Researcher: Which surface of the target does the binder cover?

Modeller: The target is a DUF4412 domain-containing protein from Flavobacterium, possibly just one domain of it. The binder covers a loop bearing proline and phenylalanine, a methionine-tipped turn between strands, a nearby tyrosine, and the stretch leading into a lysine-bearing helix. All structures and outcomes here are computed by a model, and none is an experimental measurement.

Researcher: The target sequence is: MKKIILFLALALSTASFAQIKKVDKAELAASSGEVIGKIEPFAQGVEMECVKNGNTYTFTYKDYQYKTIDQRASFSFEDIDNAFEDFYKTAIDAFETKPKESIMIETKDQYIFISYSKTMGIGSVSFKSTSSKASGAPMSFTKEFNKKQIEKLFGKKK

The starting design, a helical minibinder of 93 residues, is: MSAEELFLEFVRQEGEDGEVDEEIERLFEQRLRDFGFRDERLIRYFRDDFFSDMRELRAEARRFGFSPEEIEDRVEDIGFNFLVDLDRARRAQ

A model of the two together, with the target as the first chain:
Amino acid sequence: MKKIILFLALALSTASFAQIKKVDKAELAASSGEVIGKIEPFAQGVEMECVKNGNTYTFTYKDYQYKTIDQRASFSFEDIDNAFEDFYKTAIDAFETKPKESIMIETKDQYIFISYSKTMGIGSVSFKSTSSKASGAPMSFTKEFNKKQIEKLFGKKK
Amino acid sequence: MSAEELFLEFVRQEGEDGEVDEEIERLFEQRLRDFGFRDERLIRYFRDDFFSDMRELRAEARRFGFSPEEIEDRVEDIGFNFLVDLDRARRAQ
């Protein structure tokens, strides 16, 4: 007759499941390190974010191949020999040099490509990265960003 | 008129909580056709997407008391990201 006790036990079990989800989110937030900058267009969420953890910079971005689902990709490197500032300068200088070819950057684990193009006559930069250095490794790419967005991503402008 | 100029004109003309002027919506749709869109459902989708973002920005601006500079910065962000998506959709037609 009183199935309420059984349902309460099931509810407590689902509450434990919800607690596991909360811990996972908190652990992810605690392990994400210092946010250096991000590109977060109004009402569209975070398109790309730069996080520093120790001496490692990680860039996480929405894979622009997917319109309706939020599939993320990332690339990272250690800040050896001013690598972070050199990477920033390579990206930001593209707005002036307007390279015809993508600029390839090799990291320990990945290839990164910086491309310049025009979006409706406006200078734009985008990134691509491989999931690994293996031949045929999947590639992901960002949408196009303007100069102000790149500056924000690298923490040079708020 | 550029897409950015059209976006800024929309922001200036909307007033408080008013509906978007039907003439502004027609001009926006015509600019999408001039840009190369042929599918009327896709034209309406991008129109609705843009004006939904602008209405949301206006609501946030009133709620949080954005300065004119803050509003302009966010309009430029919406405009640029809309142009990126629009250009990609046109090329895929």

With that as the working design, what does F80M in the binder's fourth helix do?

Modeller: It is strongly disfavored by the calculation. The binder's F80 lies against the target's I122, E144, F145, N146 and Q149, and with methionine the model cannot place the binder reliably. A flexible chain probably cannot fill the space as a broad, rigid ring does, so F80 stays.

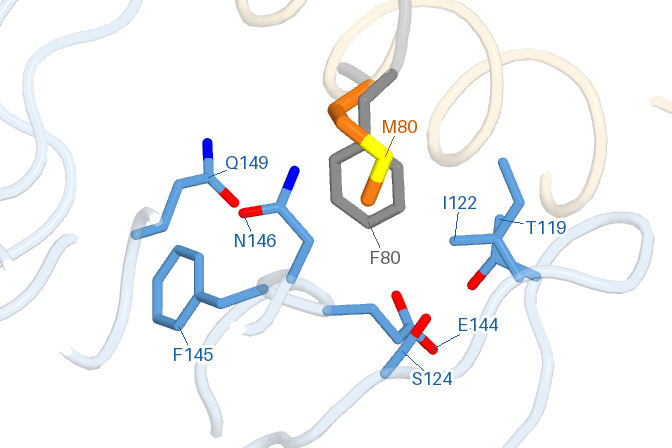
F80M laid onto the earlier pose near target I122, F145 and N146, with the old side chain gray, the new one orange and target residues blue. In every panel, a dashed line is a polar contact in that particular model; a bond that most other predictions lack is treated as absent in the text.

Researcher: What about D87F, further along that helix?

Modeller: Predicted binding is greatly reduced, and the candidate is dropped. The binder's D87 rests against the target's M120, which might seem a good partner for phenylalanine, yet no dependable complex emerges. The ring may be too bulky or too nonpolar for this spot.

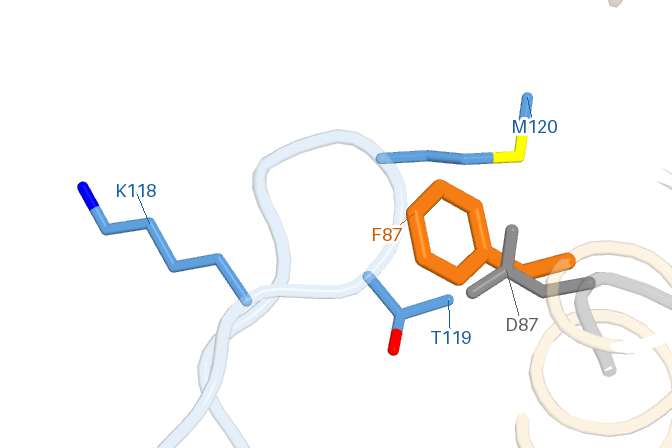
D87F beside target K118, T119 and M120.

Researcher: How does F35W fare together with R88G?

Modeller: The pair is inferior by the score and is not kept. In the second helix, tryptophan retains the contact F35 makes with the target's M120. In the fourth, R88 leans on the target's Y64 and hydrogen bonds to its backbone, and glycine does neither. Glycine also tends to destabilize helices, but this candidate cannot separate the two substitutions.

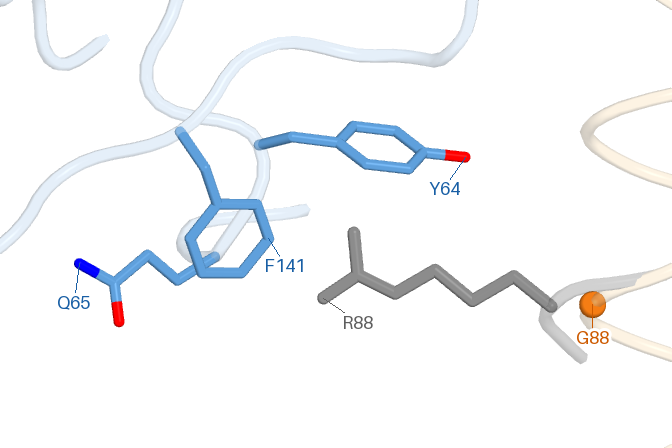
R88G near target Y64, Q65 and F141.

Researcher: Back at binder position 80, what does F80L give?

Modeller: It is expected to reduce affinity sharply, so the working design stands. The ring's fit against the target's I122 and F145 gives way to an uncertain placement of the whole binder. Leucine and methionine are both hydrophobic, which suggests that this site also needs phenylalanine's size or flat aromatic face.

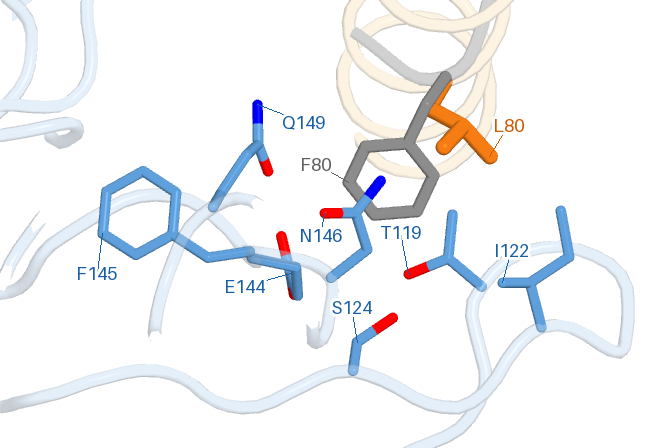
F80L laid onto the earlier pose among target I122, F145, N146 and Q149.

Researcher: And its neighbor in the binder, with N81Y?

Modeller: Predicted binding is essentially unchanged. N81 touches the target's P41, while tyrosine also reaches K143 and hydrogen bonds to Q149 and the E144 backbone. However, the binder's F80 loses Q149, and its V84 loses Y64 and K143. The gains and losses may cancel, and N81 remains.

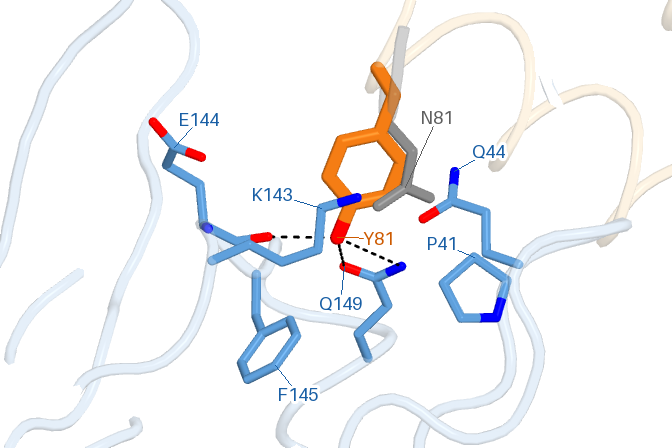
N81Y among target P41, K143, E144 and Q149.

Researcher: What happens with I78H, also in the fourth helix?

Modeller: It is favored by the calculation and enters the working design. Isoleucine and histidine both sit against the target's F42. Elsewhere, the binder's A3 meets M120, and its F80 gains T119 while losing E144 and Q149. A polar ring may suit the edge of the F42 loop, though the contacts give no clear explanation.

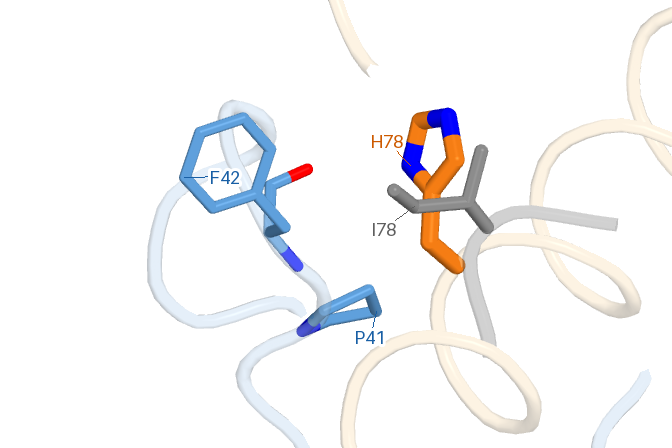
I78H next to target P41 and F42.

Researcher: In the third helix, what comes of E60D with A61L?

Modeller: Together they are expected to enhance affinity, and both are carried forward. The shorter D60 only grazes the target's F42, which E60 lies against, while L61 reaches that ring where alanine makes no lasting contact. The binder's E56 and H78 leave F42, its A3 moves from M120 to G121, its F7 gains I122 and its F35 gains G121. Leucine is a natural partner for an aromatic ring, but neither substitution is isolated here.

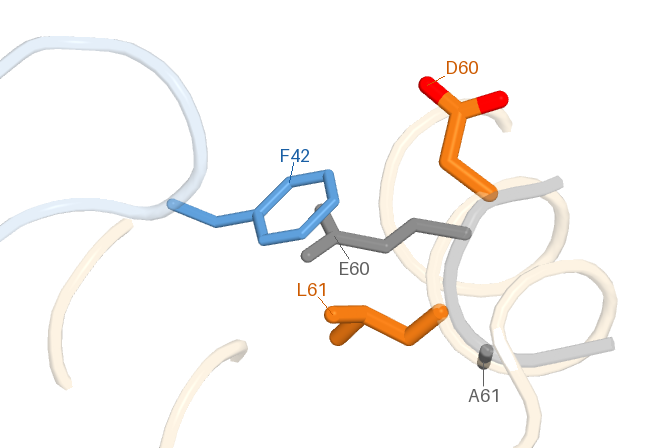
E60D and A61L beside target F42.

Researcher: How about D77S and L86W, both in the fourth helix?

Modeller: That combination is predicted to be harmful and is set aside. The binder's D77 forms a salt bridge with the target's K152, which serine trades for hydrogen bonds to Q149. L86 has no regular partner on the target, and tryptophan merely brushes M120. The binder's F66 also loses F42. The missing charge pair is a plausible cause, although the tryptophan could contribute.

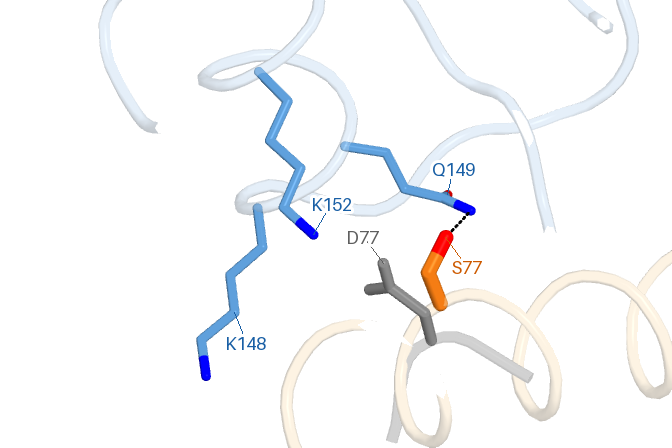
D77S near target K148, Q149 and K152.

Researcher: What is the result of L83R in the same helix?

Modeller: It is far inferior by the score, so leucine stays. The binder's L83 nestles against the target's M120, and with arginine the model finds no convincing arrangement. A charge is probably costly in this nonpolar contact.

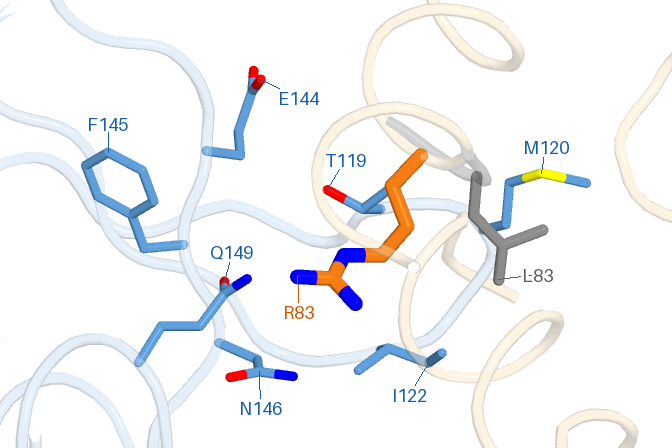
L83R laid onto the earlier pose near target T119, M120 and I122.

Researcher: And the charge reversal R74E, earlier in that helix?

Modeller: Predicted binding is improved, and the working design takes it up. The binder's R74 has no consistent target contact, whereas glutamate lies along the target's F42 and hydrogen bonds to its backbone. The binder's H78 now bonds to that backbone too, and both H78 and D77 meet P41. A carboxylate can accept a hydrogen bond from a backbone amide, as arginine's side chain cannot, which may help seat this loop.

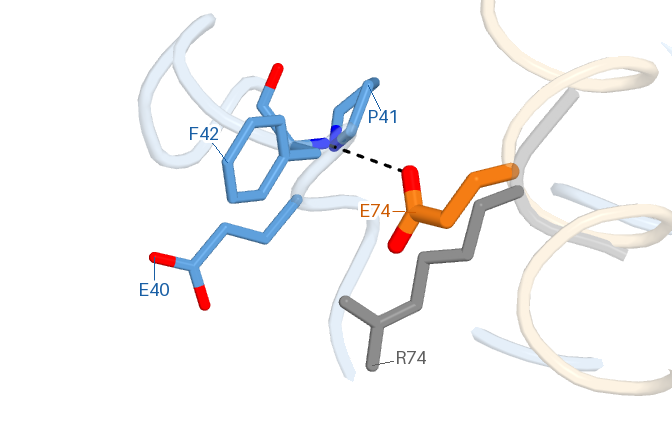
R74E beside target E40, P41 and F42.

Researcher: Does L61I, in the third helix, make a difference?

Modeller: It is disfavored by the calculation, and leucine is retained. L61 touches the target's F42, but isoleucine does not, and the binder settles differently. Its D53 picks up A43 and Q44 and its E56 returns to F42, while its A3, F7 and R31 lose their contacts with G121, I122 and the M120 backbone. Branching closer to the backbone may leave isoleucine the wrong shape to reach the ring.

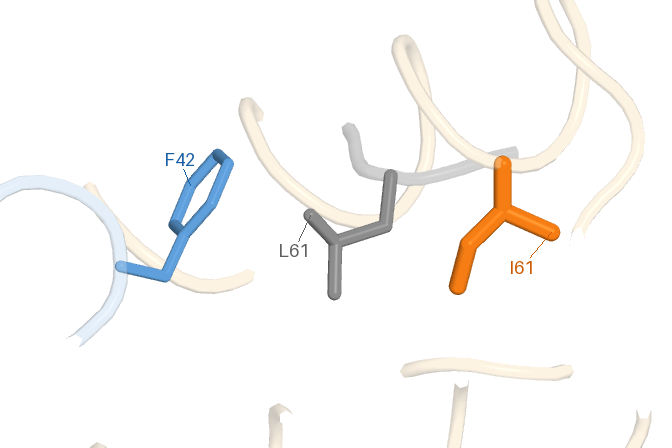
L61I beside target F42.

Researcher: What about L83F in the fourth helix?

Modeller: It is predicted to be harmless but brings no clear gain, so it is not adopted. Phenylalanine keeps leucine's contact with the target's M120 and adds I122. The binder's F80 regains E144, while its D73 loses a backbone hydrogen bond with K148. Taken with the arginine result, this suggests that nonpolar character matters more here than exact size.

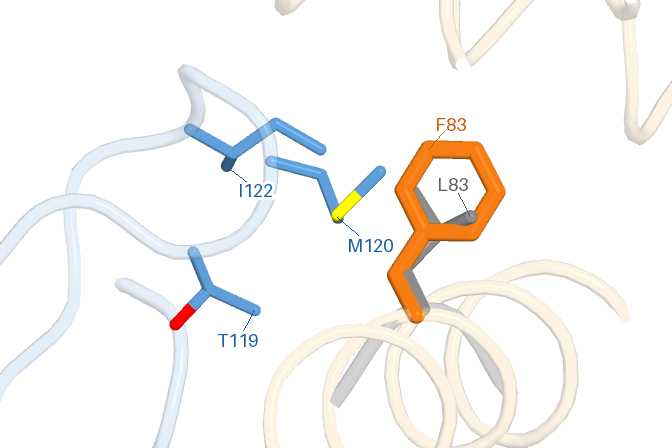
L83F near target T119, M120 and I122.

Researcher: And the same exchange in the second helix, L32F?

Modeller: This one is expected to reduce affinity, leaving the working design as it is. The binder's L32 only skims the target's M120, and phenylalanine makes fuller contact. Yet the neighboring R31 loses its hydrogen bond to the M120 backbone, and the backbone bond between binder D73 and target K148 also goes. The larger ring may crowd the turn.

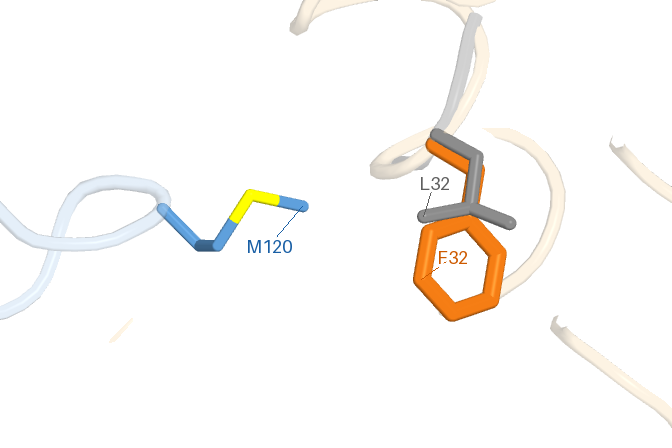
L32F beside target M120.

Researcher: Returning to the fourth helix, how does D87E compare?

Modeller: It is about level by the score, and D87 stays. Aspartate rests against the target's M120, whereas the longer glutamate hydrogen bonds to its backbone. The binder's D73 again loses its backbone bond with K148. Either acid seems to suit this position, unlike phenylalanine.

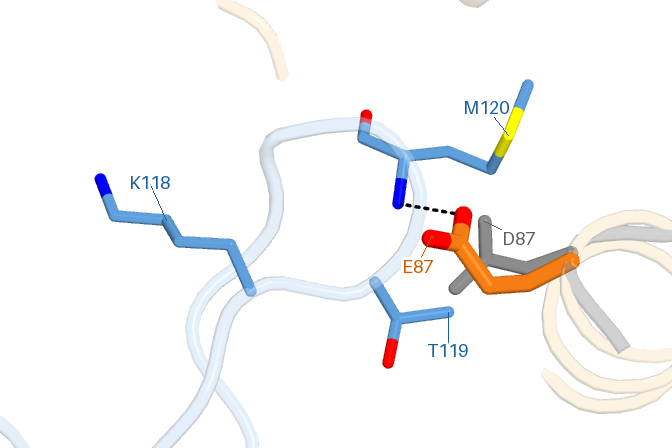
D87E near target K118, T119 and M120, with the old binder laid onto the new pose.

Researcher: What does F35W do when paired with L61N?

Modeller: The pair is predicted to be very harmful and is discarded. The binder's F35 touches the target's M120 and G121, but tryptophan keeps only M120. Asparagine gives up leucine's contact with F42. The binder repositions, and its A3, F7 and R31 lose the same contacts as with L61I. That resemblance points toward position 61, though F35W never appears alone and may share responsibility.

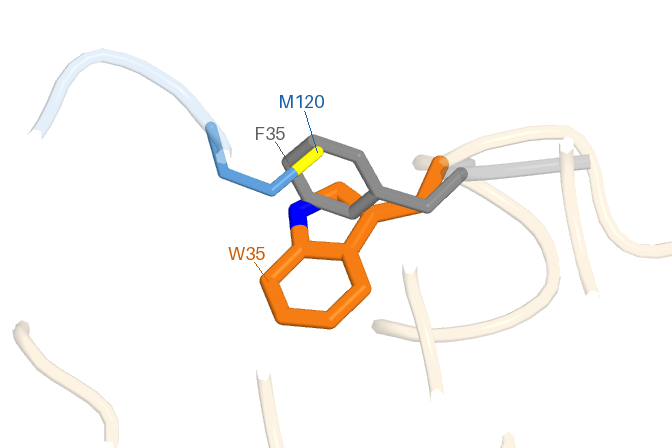
F35W beside target M120, with the old binder laid onto the new pose.

Researcher: Which design comes out best overall?

Modeller: The one carrying E60D, A61L, R74E and I78H, all near the target's F42. It is far superior to the start by the score, and its interface is modelled with confidence. Its sequence is: MSAEELFLEFVRQEGEDGEVDEEIERLFEQRLRDFGFRDERLIRYFRDDFFSDMRELRADLRRFGFSPEEIEDEVEDHGFNFLVDLDRARRAQ

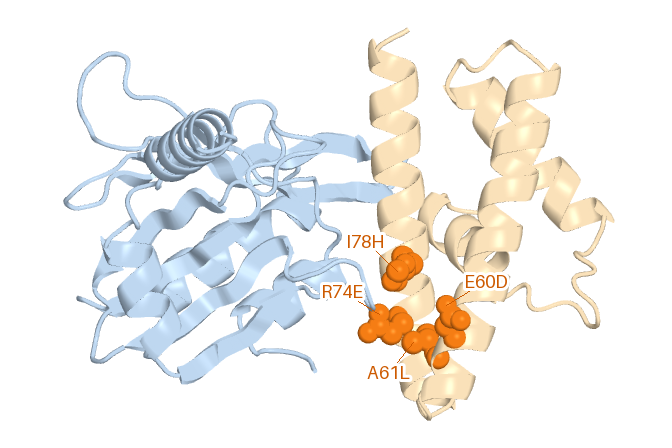
The whole final complex, with the target pale blue, the binder pale orange and side chains that differ from the start as orange spheres.

Researcher: So what does this target want from a binder?

Modeller: Around the target's F42, the predictions favor nonpolar side chains for the ring and polar ones for the backbone. The binder's L57, L61, F64 and F66 gather around the ring, while E74 and H78 hydrogen bond to the main chain. Against the target's I122 and F145, they favor phenylalanine at binder position 80. Beside the target's M120, they favor leucine or phenylalanine at 83 and an acid at 87, with F35 and R31 also holding the turn.

The best model also pairs the binder's acidic D73, E76 and D77 with the target's K148 and K152 patch, and sets V84, D85 and R88 against Y64, although none of these is varied alone.

The predictions argue against methionine or leucine at binder position 80, arginine at 83, phenylalanine at 32 or 87, and isoleucine at 61. They also caution against adding bulk simply to gain contacts, since the larger side chains at 32, 81 and 83 touch more of the target without improving predicted binding.